The starting design is a 69-residue minibinder that lays two helices against a bacterial enzyme, 5-carboxymethyl-2-hydroxymuconate isomerase.

Target sequence: MPHIAIEVSPSLLPSIQWEPVLHAMHLALAERGWARLADLKSRVAPIAVGLCGDDPHAQQLIATLTLTNPRPPQMCSAMAEVVFEHLSRAIGAIGPIGPIDAHPEAAAWVQCGVFLQEHPKSHYLKRQWNAPPPAPSTP

Starting binder sequence: SNNVDNPTREELERERELVRPGRRNYDARAAARAARGGGSQEDKEDAEEDAELLQAMLRRLRRMERALQ

Modelled complex:
Amino acid sequence: MPHIAIEVSPSLLPSIQWEPVLHAMHLALAERGWARLADLKSRVAPIAVGLCGDDPHAQQLIATLTLTNPRPPQMCSAMAEVVFEHLSRAIGAIGPIGPIDAHPEAAAWVQCGVFLQEHPKSHYLKRQWNAPPPAPSTP
Amino acid sequence: SNNVDNPTREELERERELVRPGRRNYDARAAARAARGGGSQEDKEDAEEDAELLQAMLRRLRRMERALQ
């Protein structure tokens, strides 16, 4: 149900270990009781052509968190913050930004942003095949 | 930093501020289902999902509170 669509500069794409980052992000959202783990969906796509201002070397990582069930505004904001924190941490883990450790594009200006988008549940159609059984509750 | 077994006082207060409206939200959803008769397959699935999510939210809050006692 919650979707996280990530668009990322091509130079950043191979620099992040996406599977563990996305998995940790999903676990954090589910542990808070904001969504079932099985209902969380994330995807990462390279930006074919991007520009930040007038800087051709600037990099970006832009995520859209899309929600379809009504939630309190504070919960929606907290979900977006968790997404933002996990993606920011992944960017920071690439290494120092500067001439010593950097590929030229890794030394560039990097921006991360997260949009929150809400849709009525009636605007979202979903079907599953071979869904795993529900996870058991743990005390 | 956000370790459920080692929270700060500030993290606990933030969690309480999220749980309160979250509980009200799930309660309001249950009341809306009851007002519709509550018997459709969609309503039964939504009720099961909401109960699971509310329990996860409360379990986490109780763990954080216990850790700071």

All structures and binding effects here are a prediction model's estimates, presumably reasonable but never measured.

On the binder's first helix, Leu18, Pro21 and Asn25 lie along a target patch formed by Pro72, Gln74 and Ala78. Binder Tyr26 hydrogen-bonds to the backbone of target Gly33, while binder Arg14 and Glu15 form salt bridges with target Glu81 and Arg32, respectively.

On the second helix, Glu42 and Asp46 pair with target Lys121. Binder Glu49, Glu52 and Leu53 meet the target loop running from Gly33 to Arg36, and binder Arg60 reaches target Glu31 and Arg32. Each variant is made from, and compared with, the best design so far, called the parent sequence. Mutations always refer to the binder.

With N25V+Y26D+L53M, predicted affinity is sharply down. The model cannot place this binder reliably, so only the old contacts offer clues. Aspartate is probably too short to replace Tyr26 in its hydrogen bond to target Gly33, and methionine may fit the target's Gly33, Ala35 and Arg36 less well than Leu53 does. Valine also suits a helix poorly. Any of these could contribute.

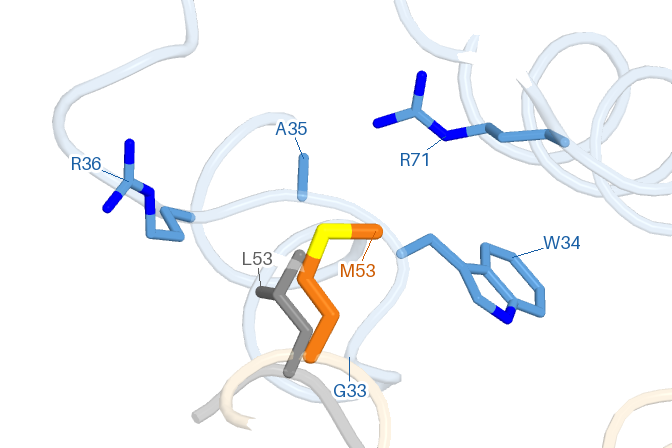
L53M beside target Gly33, Trp34, Ala35 and Arg36, with the old side chain in gray, the new one in orange and target residues in blue. Here and below, any dashes link polar atoms that lie close in one sampled model; the text follows the consensus of the predictions, so the two can differ.

According to the structural model, L53P+R60V greatly decreases binding to the target, and no dependable bound arrangement emerges. Proline lacks the backbone hydrogen a helix needs, so it may distort the second helix just where Leu53 meets the target loop. Valine, meanwhile, cannot keep Arg60's salt bridge to target Glu31.

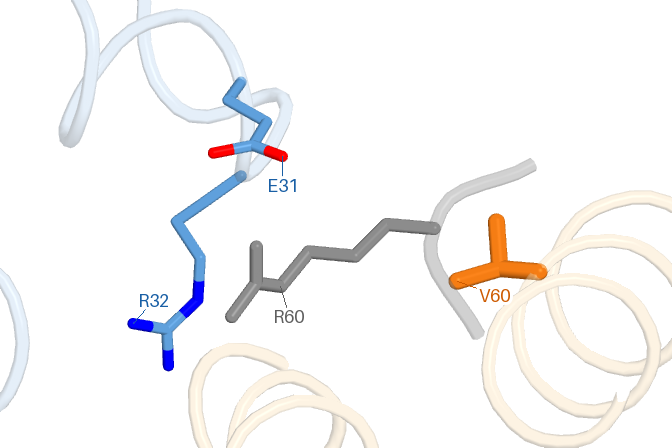
R60V near target Glu31 and Arg32, with the variant laid onto the earlier design's pose.

For E49L, predicted binding to the target is higher. Binder Glu49 rests against target Arg36 but also brings its negative charge close to target Asp39. Leucine keeps the Arg36 contact without that charge, so relief of repulsion is a likely explanation. Elsewhere, binder Leu18 and Met57 gain contacts with target Trp34 and Met75, respectively, while the binder gives up the Glu15 salt bridge and the Tyr26 hydrogen bond. This variant becomes the parent sequence.

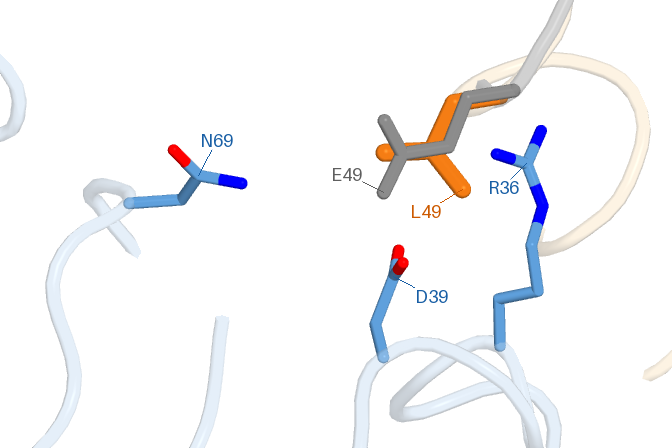
E49L with target Arg36, Asp39 and Asn69.

Binding is next evaluated for G22A+N25F, which helps in the prediction. Phenylalanine trades Asn25's hydrogen bond to the backbone of target Pro70 for broad contact with target Pro70, Arg71 and Pro72. Aromatic rings often sit well against prolines. Alanine reaches target Pro72, which glycine only grazed, and may also steady the helix. Binder Tyr26 and Arg29 settle onto the same region, although binder Glu42 loses its salt bridge. The two mutations cannot be credited separately, and both are carried forward.

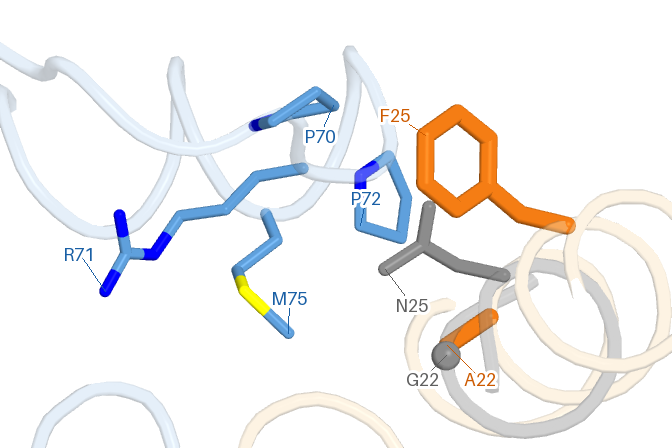
G22A+N25F with target Pro70, Arg71, Pro72 and Met75.

The computed effect of E15F+L49Q+R60Y on binding is roughly neutral. Binder Phe15 finds new contacts with target Arg32 and Trp34, and binder Tyr60 hydrogen-bonds to that same arginine, replacing a pairing of like charges. In exchange, binder Gln49 keeps target Arg36 but loses Asn69, and binder Ala22 and Tyr26 lose their hold on target Pro72. Gains and losses may cancel, and the parent sequence stays.

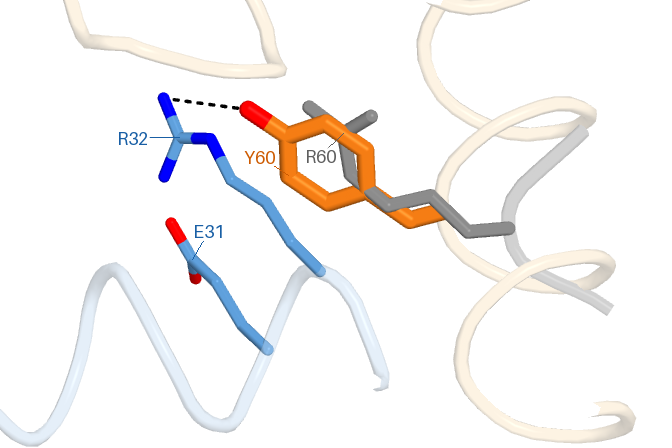
R60Y beside target Glu31 and Arg32.

With N2D, predicted affinity is essentially flat. Binder Asn2, in the loop at the start of the chain, only brushes the target, whereas aspartate forms a salt bridge with target Arg32. A charge pair on a flexible end, competing with water, is probably worth little. The mutation is not kept.

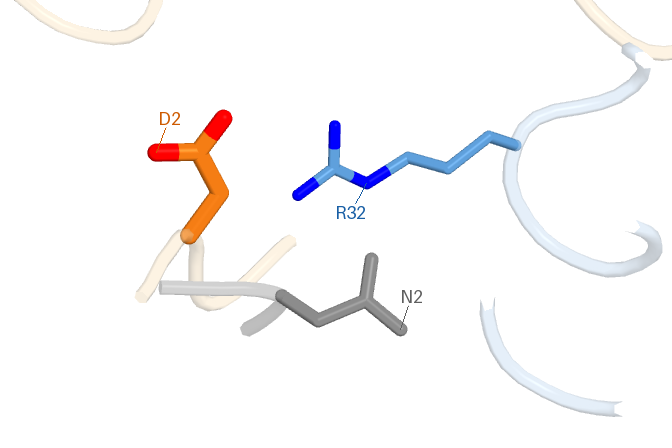
N2D near target Arg32, with the old binder laid onto the new pose.

According to the model, Y26W+D46W+M57T strongly decreases binding, leaving the binder's position uncertain. In the parent sequence, Met57 lies against target Gly33, Trp34 and Met75, a largely nonpolar site that short, polar threonine is unlikely to fill. One tryptophan removes the charge that pairs with target Lys121, and the other may crowd target Pro72 and Met75, where binder Tyr26 sits.

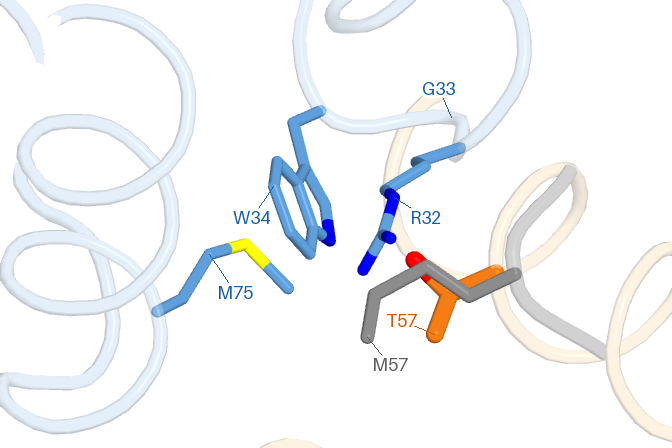
M57T with target Arg32, Gly33, Trp34 and Met75.

For P21Y+F25Q+L53V, modelled binding is much lower, and there is no trustworthy complex to inspect. Glutamine removes the ring that covers target Pro70 through Pro72, and valine has less reach than Leu53 toward target Trp34 and Ala35. Tyrosine adds bulk beside target Gln74. Disturbing both helices at once plausibly explains the size of the drop.

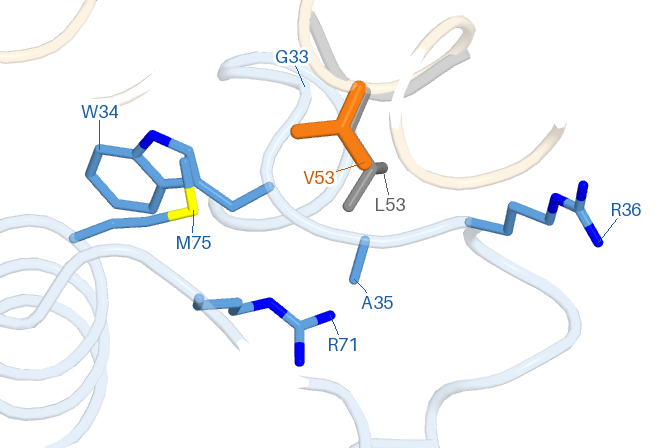
L53V with target Gly33 through Arg36, Arg71 and Met75.

When L18Y+Y26V+M57L is evaluated, it badly hurts predicted binding. The model again fails to settle on a placement. Tyrosine may be too large for Leu18's place against target Gln74 and Ala78, and valine too small to span target Pro72 and Met75. Branched leucine may not follow Met57's path toward target Trp34. The new side chains are all fairly hydrophobic, which suggests that shape matters as well.

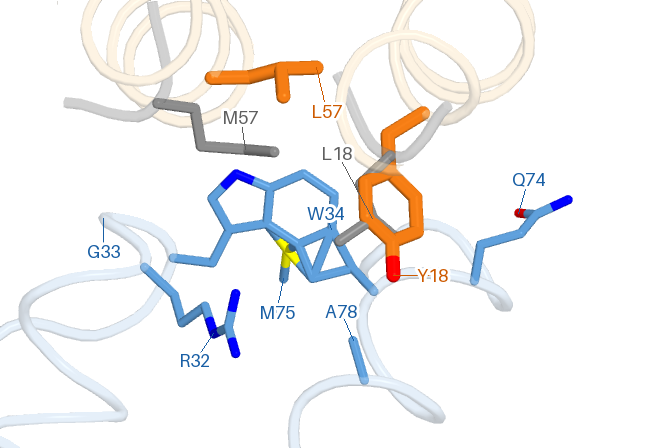
L18Y+M57L with target Gly33, Trp34, Gln74, Met75 and Ala78.

The effect of E42P+E52K on predicted binding is detrimental. Binder Glu52 forms a salt bridge with target Arg36, and lysine puts a positive charge beside that arginine instead. Binder Glu42 has only a marginal contact with target Lys121, and proline makes no lasting one. Charge reversal is the more direct explanation, though proline may also unsettle the helix.

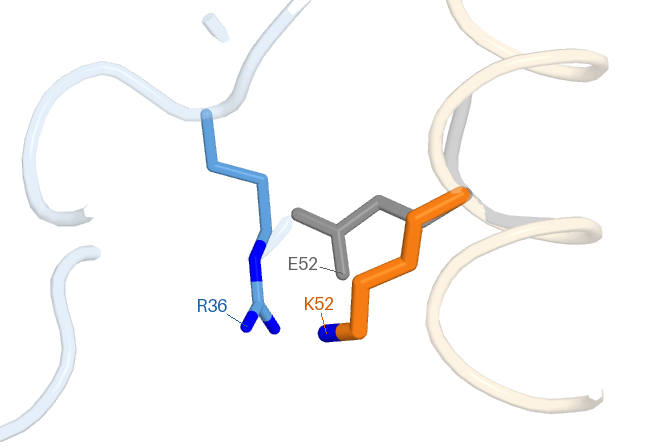
E52K beside target Arg36.

With P21A+A28R+D50E, predicted affinity is up. The contacts at these positions do not explain it: alanine touches target Gln74 less than proline did, and binder positions 28 and 50 have no stable target contact before or after. Removing a proline from within the first helix may let the binder sit better. Elsewhere, binder Leu18 exchanges target Ala78 for Met75, and binder Leu53 regains target Gly33. All three mutations enter the parent sequence.

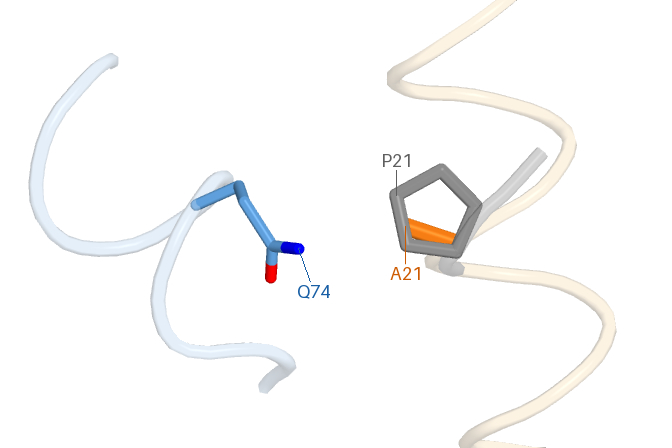
P21A beside target Gln74.

According to the structural model, N2D+R24E+A56I leaves binding largely unaffected. Neither new acidic side chain engages the target consistently. Isoleucine rests on target Gly33, which alanine hardly reached, and binder Arg14 pairs with target Glu81. However, binder Tyr26, Leu49 and Arg60 lose contacts, perhaps offsetting those gains. The parent sequence is retained.

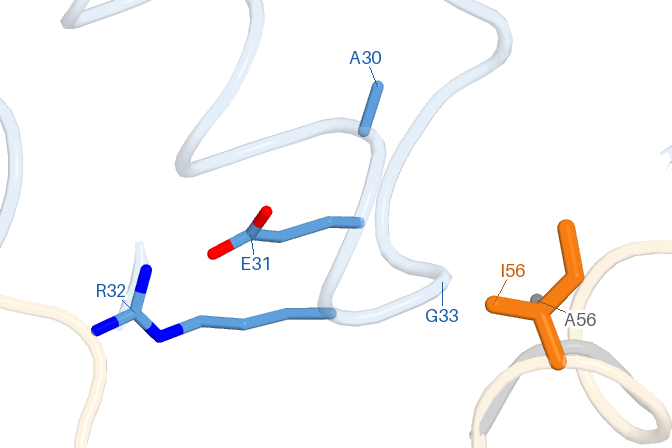
A56I with target Ala30, Glu31, Arg32 and Gly33.

For R29W, computed binding is lower. Both side chains touch target Pro70, but with tryptophan, binder Tyr26 loses target Pro72 and binder Leu49 loses target Asn69. Those losses also occur in the preceding neutral variant, so they are an incomplete explanation. Arginine's flexibility or charge may suit this edge of the interface better than a rigid ring.

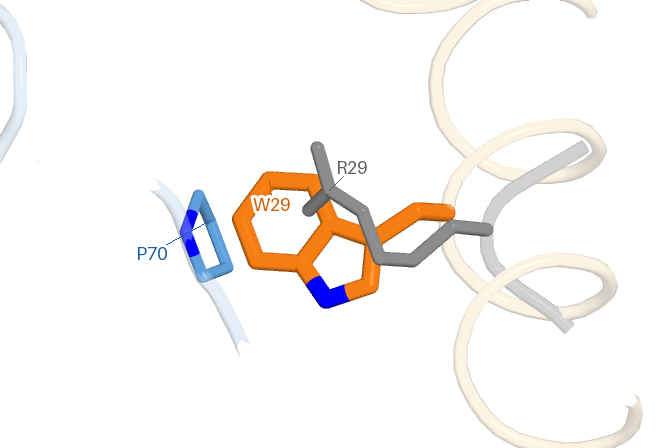
R29W beside target Pro70.

Evaluated together, A21S+F25T+L49P greatly hurts modelled binding. Serine picks up target Pro72, but threonine keeps only that residue from the Pro70 to Pro72 stretch covered by binder Phe25. Binder Pro49 still touches target Arg36, yet loses target Asn69 and probably strains the second helix. Farther along that helix, Arg63 loses its salt bridge with target Glu31.

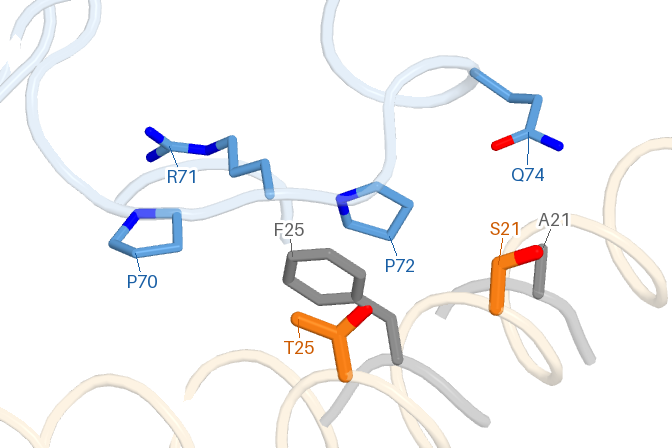
A21S+F25T with target Pro70, Arg71, Pro72 and Gln74.

The predicted effect of N2D+V4P+A56I is about neutral. Binder Asp2 pairs with target Arg32 and binder Ile56 meets target Gly33, while proline gives up Val4's faint contact with target Glu31. Binder Tyr26, Glu42 and Leu49 lose contacts elsewhere. Additions at the rim again seem to bring no net benefit, and none is kept.

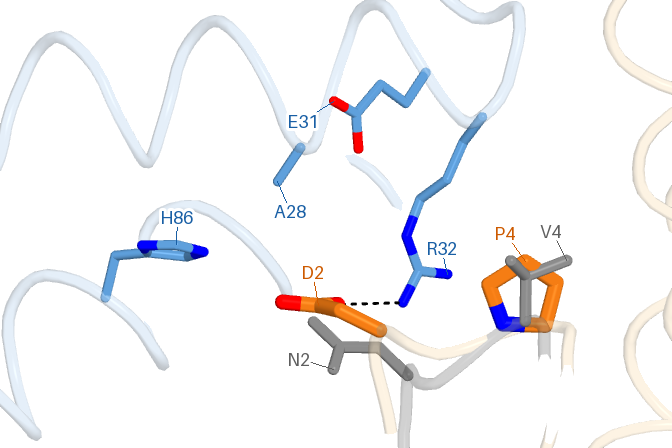
N2D+V4P with target Ala28, Glu31, Arg32 and His86.

With D5E+A22G+F25H, expected affinity is down. Histidine still covers target Pro70, Arg71 and Pro72, and even adds a hydrogen bond to the Pro70 backbone. Its more polar ring may nevertheless suit this surface less well than phenylalanine. Glycine, like the alanine it replaces, only skims the target here but could loosen the helix. Binder position 5 has no persistent contact either way.

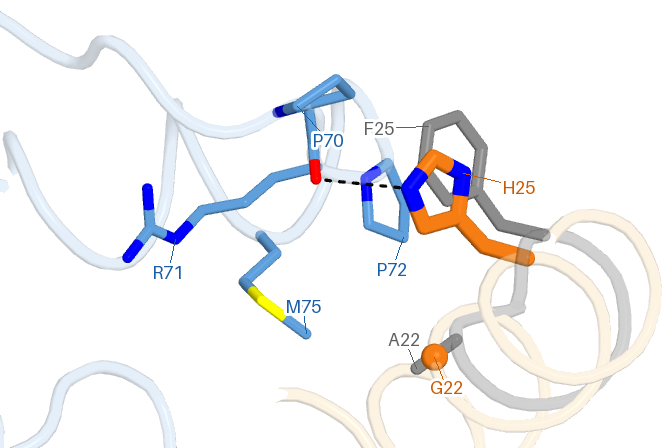
A22G+F25H with target Pro70, Arg71, Pro72 and Met75.

According to the model, D46H+E48F+M57A sharply decreases binding. Alanine largely vacates Met57's site against target Gly33, Trp34 and Met75, and binder Leu18 also loses the latter two. Histidine gives up Asp46's salt bridge with target Lys121, although binder Glu45 takes over that pairing. Phenylalanine scarcely reaches the target. The loss of nonpolar packing is a likely cause, though it is not tested alone.

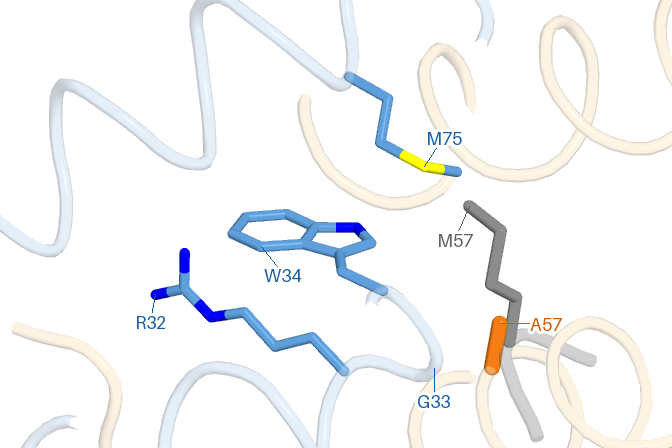
M57A with target Arg32, Gly33, Trp34 and Met75.

The best design overall carries P21A+G22A+N25F+A28R+E49L+D50E. It is predicted to bind far better than the starting design, and its interface is modelled with confidence.

Final binder sequence: SNNVDNPTREELERERELVRAARRFYDRRAAARAARGGGSQEDKEDAELEAELLQAMLRRLRRMERALQ

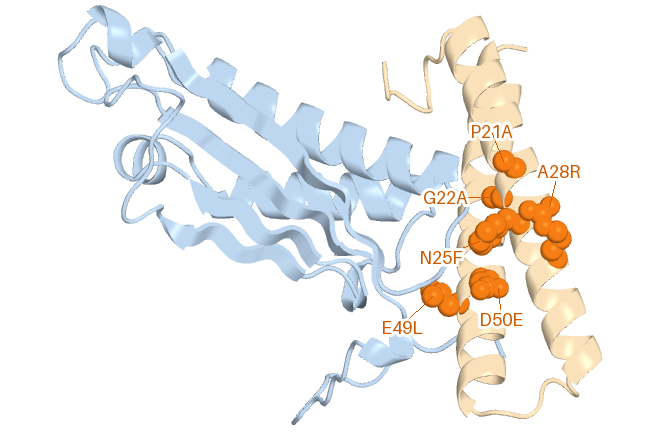
The whole final complex, with the target in pale blue, the binder in pale orange and the side chains that differ from the start as orange spheres.

Against this target, the predictions favor a closely fitted hydrophobic center. Binder Leu18, Leu53 and Met57 gather around target Trp34, with Leu18 and Met57 also reaching target Met75. Binder Phe25 and Tyr26 bring aromatic rings to the target's Pro70 to Pro72 loop, with binder Arg29 alongside. Every variant that replaces one of these residues fares worse, although only Arg29 is tested alone. At binder position 49, near target Asp39, uncharged leucine is preferred to glutamate.

Around that center, the predictions favor complementary charges: binder Asp46 for target Lys121, binder Glu52 for target Arg36, and binder Arg60 and Arg63 for target Glu31, though tyrosine at position 60 is tolerated in one combination. They also appear to favor regular helices, with alanine at binder positions 21 and 22. The changes to avoid are prolines within the helices, smaller or differently shaped side chains in the center, a polar residue at 25, tryptophan at 29 and a positive charge at 52. Extra contacts from the binder's opening loop or position 56 bring no evident gain in predicted binding.